# Substitutions in a minibinder against arsenate reductase

The target is arsenate reductase from Neisseriales.

Target sequence: MRVQYYHNPACSKSRQGLATLQARGIEVELVSYLQQPPSVEELDRLLQRLGMDDPRQLMRQQEAEFKELGLAEASLSRAHLLAAMVAHPRLIERPIVVCGEQALVARPSERLAPWLDALFGASAA

Starting binder sequence: SSPELDRKDQEIVIQIVKLPVDDKKAKRRIKKQIRTAGFSPKQARDLLRWLEVVLRNKRRRRERRAREKARKKHGGHGGKKHKHH

Co-folded model of the target and the binder:
């Protein structure tokens, strides 16, 4: 059982989710998205896996950069919003767990365990 | 269905996001690129308007930070001012 995990070590919810995955013996591939931002194409695929039609749904809208870059403006295209996240990866909400074609933003942290149960089943635990 | 992302859109957006508020030469260069890159008139207007929004907001944020730094310097508060990444 293996997942990719978009991890920020400075974020407590990111640390909590990682501990949950490790306690379950799940193999974790860490994605250091702050140092190596995902491409526009990877973010687009991630939004599809998350079921998010608007890229703003994956953004940390309380961050000063969200307001500074005027990202709430309706005239901004999907391409602009994706490129803004590549250019400023701190905008990307975290943590994100990816398994195959499914993904979850594990906020609040309580969302993670039921999602893992659904994916791997009770017998896999 | 993934959107088709035009590379020129990507490059312009990235430059606007990273533009320092006081770099007038870079601002002129970006505006020239927007006008000459073959965007539709609407796309070019939207990008130029967005550029001005971003620069205004970056200036306002710089001013807020300067006021906060000046207030805290006079207030004598210890420590955590430079925890910005």
């Amino acid at each position: 059982m293996r997942v990719q995990y978009y991890h920020n070590p400075a974020c407590s919810k990111s640390r909590q989710g990682l501990a949950t995955l490790q306690a379950r013996g799940i193999e974790v591939e860490l994605v250091s998205y702050l140092q190596q931002p995902p491409s526009v194409e990877e973010l687009d695929r991630l939004l599809q896996r998350l079921g998010m039609d608007d890229p703003r749904q994956l953004m940390r809208q309380q961050e000063a950069e969200f307001k500074e870059l005027g990202l709430a403006e309706a005239s901004l295209s999907r391409a602009h919003l994706l490129a803004a996240m590549v250019a400023h990866p701190r905008l990307i909400e975290r943590p994100i767990v990816v398994c195959g074609e499914q993904a979850l933003v594990a906020r609040p942290s309580e969302r993670l365990a039921p999602w893992l149960d659904a994916l791997f089943g009770a017998s896999a635990a | 269905s993934s959107p088709e992302l035009d590379r020129k859109d990507q490059e312009i957006v990235i430059q606007i996001v990273k533009l320092p508020v006081d770099d007038k030469k870079a601002k002129r260069r970006i505006k020239k690129q927007i006008r000459t890159a073959g965007f539709s008139p609407k796309q070019a207007r939207d990008l130029l308007r967005w550029l001005e929004v971003v620069l205004r907001n970056k200036r306002r944020r710089r001013e807020r930070r300067a006021r906060e730094k000046a207030r805290k310097k006079h207030g004598g508060h210890g420590g955590k001012k430079h925890k910005h990444h």

Nothing here is measured in the lab; every structure and every effect on binding is a model's prediction.

## 1. V53I + V54L

We begin with the starting design as the parent, the best design so far. In its third helix, Val54 rests on the target's Leu69, while Val53 grazes the target's Glu68 and Gly70. For this binder, V53I + V54L is predicted to hinder binding severely. No reliable complex emerges, and the parent stays. Each substitution adds a carbon, so crowding is plausible, though either could be responsible.

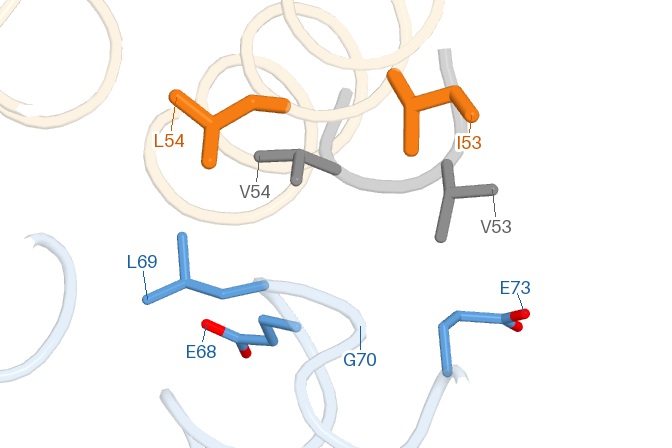
V53I and V54L near target Glu68, Leu69 and Gly70, with old side chains gray, new ones orange and target residues blue. Throughout, dashed lines are the polar contacts of just the one model drawn; only those that persist from model to model count as bonds in the text.

## 2. V13Y + L47Q

Binder Val13, in the first helix, sits against the target's His80 and Ala83, and Leu47, in the third, just reaches His80. This variant may well bind far less tightly than the parent in the model, which cannot place it with confidence. Tyrosine may be too large for a spot so close to the target helix, or a polar glutamine may unsettle the binder's own packing.

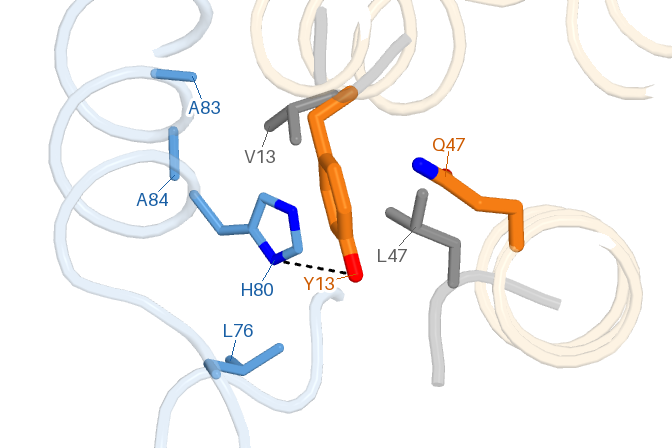
V13Y and L47Q with target Leu76, His80, Ala83 and Ala84.

## 3. Q10W

Gln10, on the binder's first helix, lies across the target's Val40 and Ala83. If I had to sum up the prediction for Q10W in a word, it'd be worse. Tryptophan keeps Val40 but loses Ala83, and binder Ile14 shifts from target Ala87 to Ala83. I suspect the rigid ring nudges the helix out of its preferred seat.

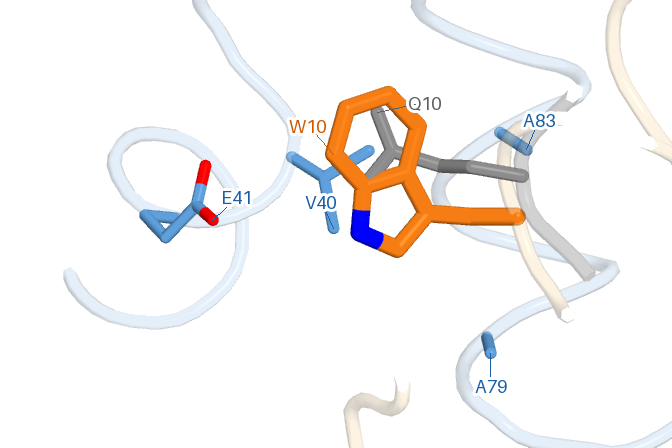
Q10W with target Val40, Ala79 and Ala83.

## 4. V17L

Farther along that helix, binder Val17 nestles among the target's Leu69, Ala84, Ala87 and His88. V17L is likely a major setback for predicted binding, and it yields no dependable pose. Leucine is just as nonpolar but longer and branched farther out, so this hollow seems to select for valine's compact shape.

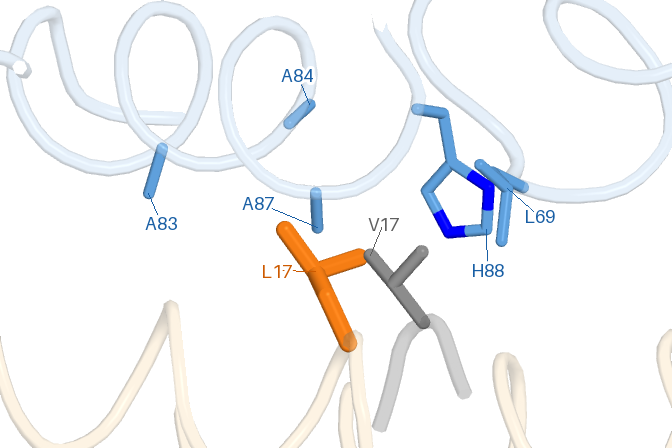
V17L among target Leu69, Ala84, Ala87 and His88.

## 5. R49N + W50F

In the binder's third helix, Arg49 forms a salt bridge with target Glu73 and a hydrogen bond with Ser75. Its neighbor Trp50 hydrogen-bonds to the target backbone at Leu69 and leans on Leu76 and His80. R49N + W50F is expected to hinder binding badly, and the placement becomes uncertain. Asparagine lacks arginine's charge and reach, and phenylalanine lacks tryptophan's ring NH; either loss could matter.

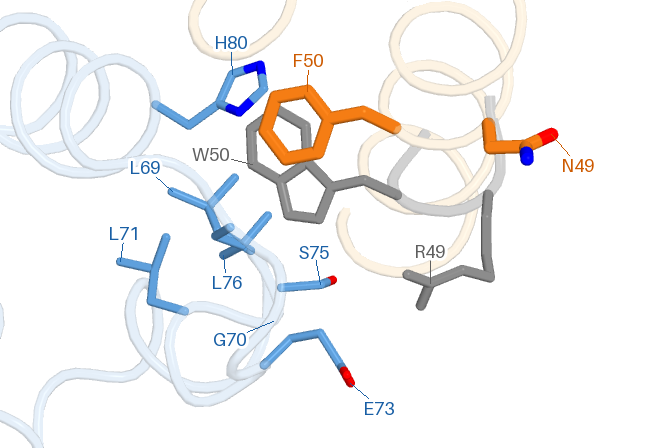
R49N and W50F with target Leu69, Glu73, Ser75, Leu76 and His80.

## 6. K18A + R49V

Binder Lys18, in the first helix, touches target Ala87, and Arg49 engages target Glu73 and Ser75. Taken together, these substitutions may well give weaker predicted binding than the parent's. There is no trustworthy pose to inspect. Both trade a long, positive side chain for a short, neutral one, which could cost packing as well as attraction to the target's acidic groups.

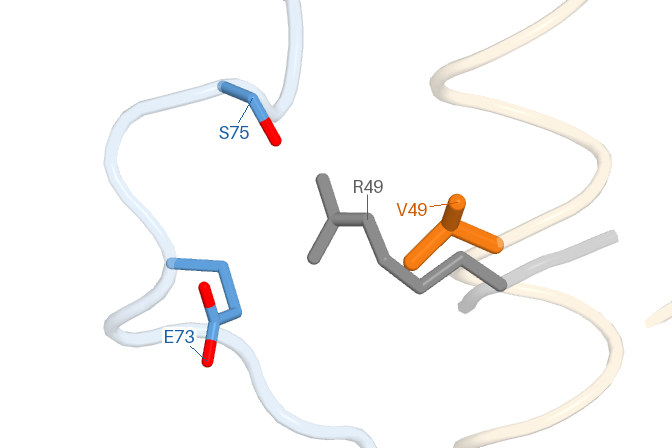
R49V beside target Glu73 and Ser75.

## 7. W50Q

Here only binder Trp50 changes, the residue that bonds to the target's Leu69 backbone and covers Leu76 and His80. In a word or two, the prediction for W50Q is much worse. The model no longer settles on a complex. Glutamine can still donate a hydrogen bond, so a donor alone seems insufficient without the broad, rigid ring that positions it and supplies packing.

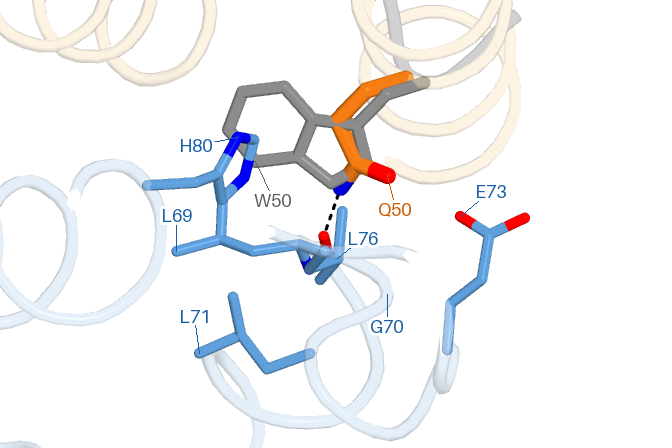
W50Q with target Leu69, Leu76 and His80.

## 8. Q10M + W50M

This candidate puts methionine in place of binder Gln10, against target Val40 and Ala83, and of Trp50, against target Leu69, Leu76 and His80. Q10M + W50M is likely a large setback in computed binding, with no convincing pose. Methionine offers neither tryptophan's flat face nor its NH. Given W50Q, I suspect position 50, but Q10M may contribute.

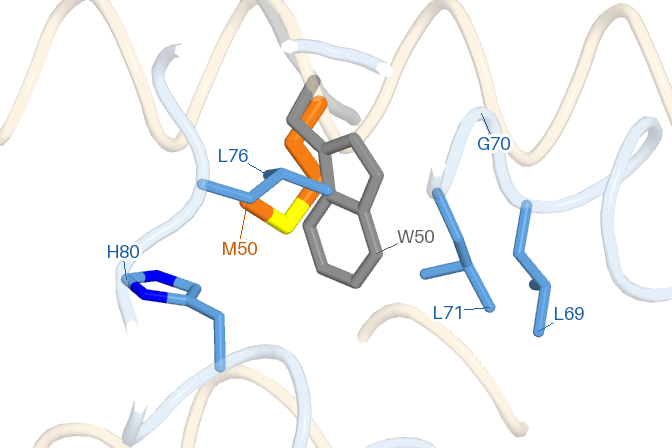
W50M, laid onto the earlier design's pose, with target Leu69, Leu76 and His80.

## 9. L5I + R49E + R61L

Near the binder's N-terminus, Leu5 contacts target Val40 and Ala79. In the third helix, Arg49 pairs with target Glu73, and Arg61 with Glu65 and Glu68. For this binder, the trio is predicted to hinder binding. Ile5 keeps only Val40, Glu49 makes no lasting contact, and Leu61 merely rests on Glu68. The lost salt bridges are a reasonable explanation, especially with a negative charge now near target Glu73, but the effects cannot be separated.

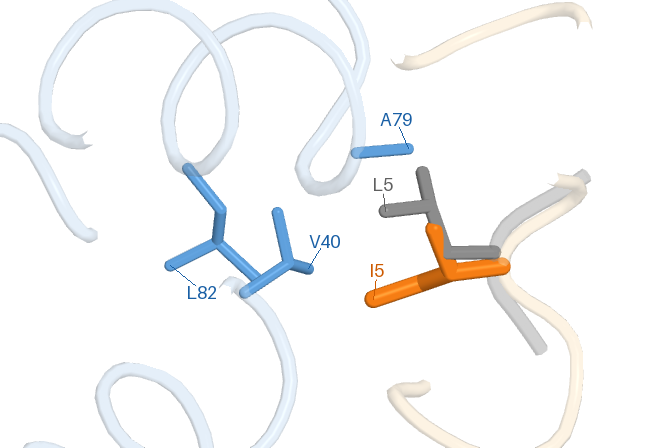
L5I with target Val40, Ala79 and Leu82.

## 10. I14L + V53T + R61E

Binder Ile14, in the first helix, touches target Ala87. Val53 skims target Glu68 and Gly70, and Arg61 bridges to Glu65 and Glu68. By prediction, this variant may well bind much less tightly than the parent, and its position on the target is unresolved. A glutamate facing the target's glutamates should be repelled, although the reshaped residue 14 and more polar residue 53 could share the blame.

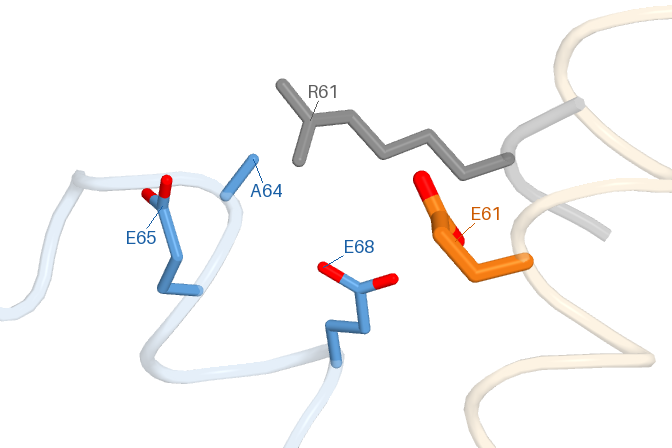
R61E with target Ala64, Glu65 and Glu68.

## 11. N57Q

Asn57, in the binder's third helix, hydrogen-bonds to the target backbone at Lys67 and Glu68 and also packs against Glu68. My one-word summary of the prediction for N57Q is worse. The model gives no secure pose. The amide is preserved but sits one carbon farther out, and since backbone partners have little freedom to adjust, it probably overshoots.

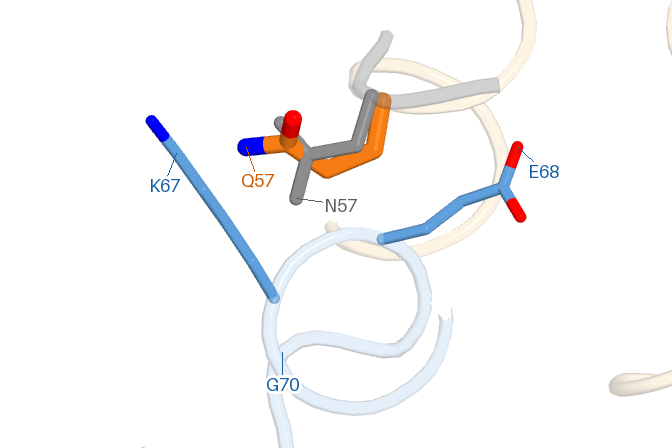
N57Q with target Lys67, Glu68 and Gly70.

## 12. K18F + H85Q

Binder Lys18 lies on target Ala87, while His85, at the end of the binder's tail, has no persistent contact. K18F + H85Q is likely an improvement in predicted binding, and it becomes the parent.

Phe18 still sits on Ala87. Binder Asp9 now packs against target Ala79 and His80 and hydrogen-bonds to the latter, while Leu5 leaves target Val40 and Ala79 and Ile14 leaves Ala87. The first helix appears to reseat. A ring may cover the nonpolar alanine better than lysine does, though neither substitution is tested alone.

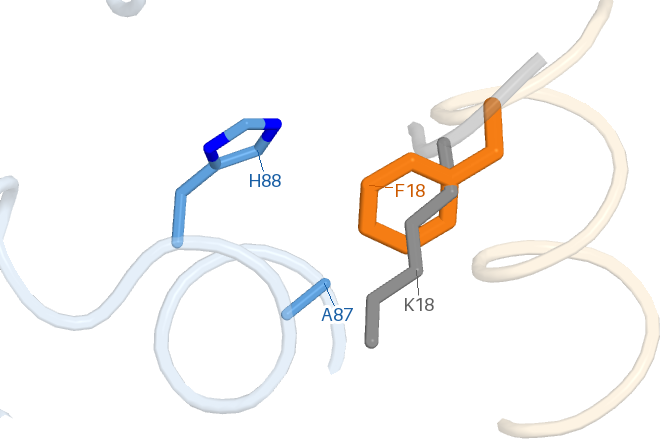
K18F beside target Ala87 and His88.

## 13. D9E

In the new parent, binder Asp9 touches target Ala79 and hydrogen-bonds to His80. For this binder, D9E is predicted to help binding, and it is carried forward.

Glu9 hydrogen-bonds instead to Ser77, in a target loop, which its extra carbon probably brings within reach. Binder Gln10 gains target Ala79, Val17 gains Ala87 and Trp50 gains packing on Leu69. Meanwhile binder Val13, Asp46 and Leu47 lose target Ala84, Ser75 and His80, respectively, so the benefit may partly reflect a wider adjustment.

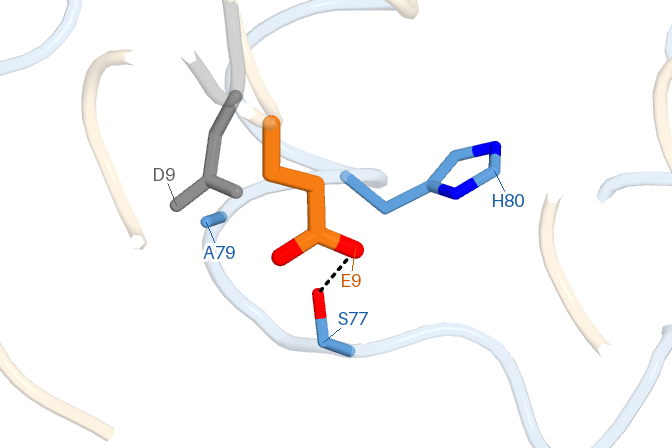
D9E with target Ser77, Ala79 and His80.

## 14. Q10D + W50F

Binder Gln10 now spans target Val40, Ala79 and Ala83, and Trp50 retains its backbone bond while packing on target Leu69, Leu76 and His80. This variant may well bind far more weakly than the parent in the model, where it finds no clear seat. Phenylalanine again cannot make the hydrogen bond, and aspartate brings a charge to a nonpolar patch. Either could be costly.

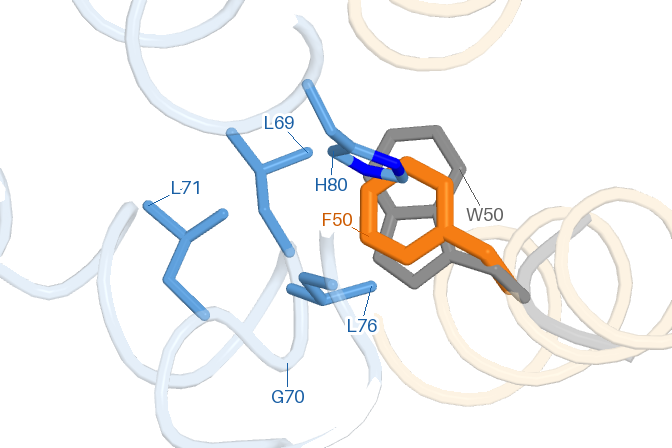
W50F, laid onto the earlier design's pose, with target Leu69, Leu76 and His80.

## 15. R61L

In this parent, binder Arg61 makes its salt bridge with target Glu68. Put in a word, the predicted effect of R61L is worse. Leucine hardly reaches Glu68; binder Asn57 also loses its bond to the target's Lys67 backbone, and Lys58 comes away from Glu68. The arginine seems to help hold this stretch of helix against the acidic patch.

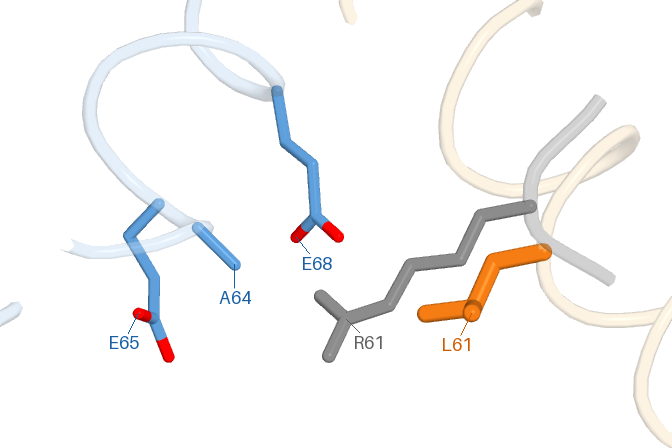
R61L with target Ala64, Glu65 and Glu68.

## 16. N57Y

We return to binder Asn57 and its hydrogen bonds to the target backbone at Lys67 and Glu68. N57Y is likely a setback for computed binding. Tyrosine packs on target Glu65, Glu68 and Leu69 but forms neither bond. Binder Val53 gains target Leu69 and Arg64 pairs with Glu68, while Val17 and Trp50 lose packing on Leu69 and Lys58 loses Glu68. As with glutamine, a larger side chain seems a poor replacement for the short, well-placed amide.

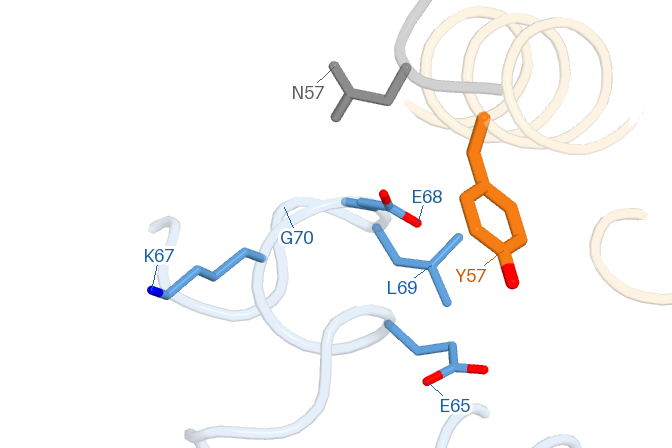
N57Y with target Glu65, Lys67, Glu68 and Leu69.

## 17. L5T + I16V + K58R

Binder Leu5 and Ile16, both in the first helix, have no regular target contact in this parent, and Lys58, in the third, packs against target Glu68. The combination is expected to help binding, and it becomes the parent.

Arg58 keeps the packing and adds a salt bridge to Glu68, while Thr5 and Val16 stay off the target. Binder Val13 regains target Ala84, and Trp50 loses its packing on Leu69. Arginine's broad charged group suits a carboxylate and is the most visible explanation, though the other substitutions could act indirectly.

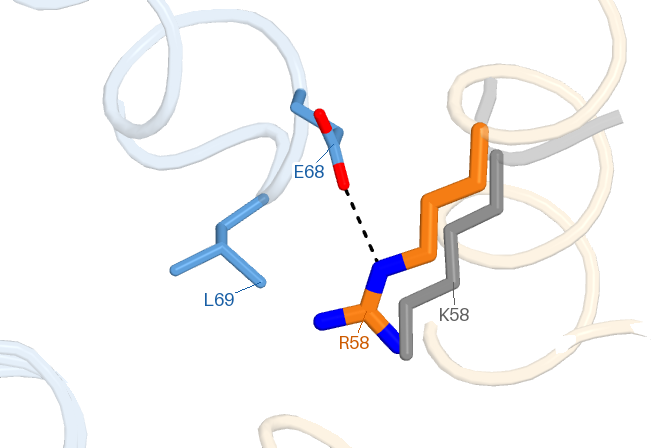
K58R with target Glu68 and Leu69.

## 18. V13L

Binder Val13 now fits against target His80, Ala83 and Ala84. Taken alone, V13L may well make predicted binding much weaker than the parent's. Leucine touches the same residues, and binder Glu9 gains a hydrogen bond to His80, but Phe18 loses target Ala87 and Arg61 loses its bridge to Glu65. These changes hardly explain so large a drop. Perhaps extra bulk props the helices apart, which would also fit the tyrosine in candidate 2.

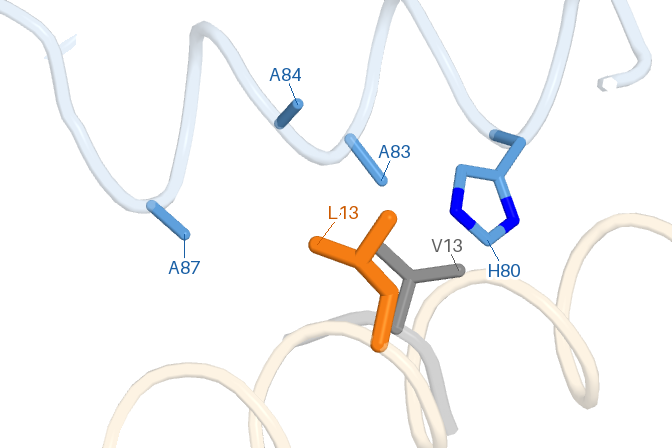
V13L with target His80, Ala83 and Ala84.

## 19. I14F + R61Q

In the current parent, binder Ile14 touches target Ala87, and Arg61 pairs with target Glu65 and Glu68. If I had to sum up this prediction in a word, it'd be neutral, so the parent stays. Phe14 spreads over target Ala83, Val86 and Ala87, and binder Gln10 gains a bond to the target's Ala79 backbone, but Gln61 only brushes Glu68. Added packing may offset the lost salt bridges, though the pair cannot prove that.

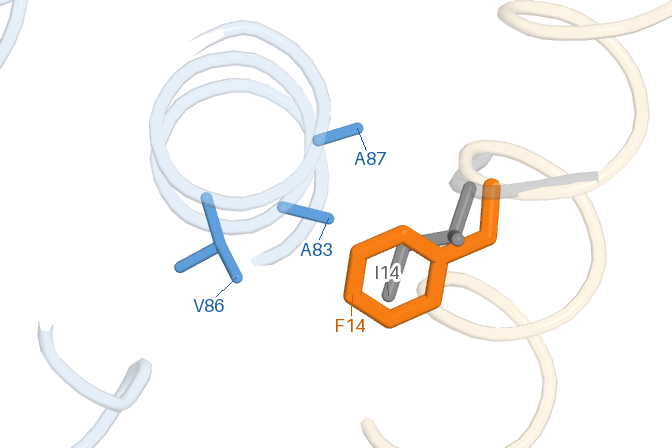
I14F with target Ala83, Val86 and Ala87.

## What the target wants

The best design is candidate 17, which carries L5T + D9E + I16V + K18F + K58R + H85Q. It has a confidently modelled interface and is predicted to bind far better than the starting design.

Final binder sequence: SSPETDRKEQEIVIQVVFLPVDDKKAKRRIKKQIRTAGFSPKQARDLLRWLEVVLRNRRRRRERRAREKARKKHGGHGGKKHKHQ

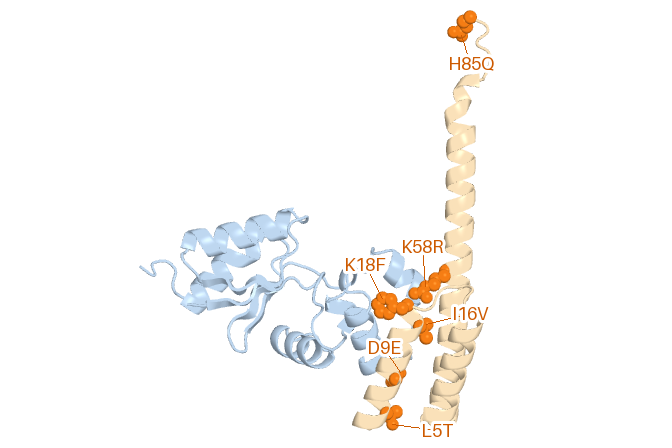
The whole final complex, with the target pale blue, the binder pale orange and side chains that differ from the start as orange spheres.

Against the target's alanine-rich helix, from Ala79 to Ala87, the predictions favor compact valines at binder positions 13 and 17, where even leucine is very costly. They prefer glutamine to tryptophan at 10, and glutamate to aspartate at 9, within reach of target Ser77. There seems to be room for a ring near target Ala87: Phe18 belongs to an improved design and Phe14 to a neutral one, though neither is tested alone.

On the binder's third helix, the predictions favor Trp50, which combines a broad ring against target His80 with a bond to the Leu69 backbone, and Asn57, whose short amide meets the target backbone at Lys67 and Glu68. They also favor arginines at 58 and 61, facing target Glu68 and Glu65, with the more direct evidence at 61. Binder Val54, on target Leu69, and Arg49 change only alongside other residues, so their roles are less certain, and Arg49 is not among the final design's contacts.

The predictions argue against enlarging the snug valines, replacing the residues that bond to the target backbone, and putting nonpolar or negative side chains opposite the target's glutamates.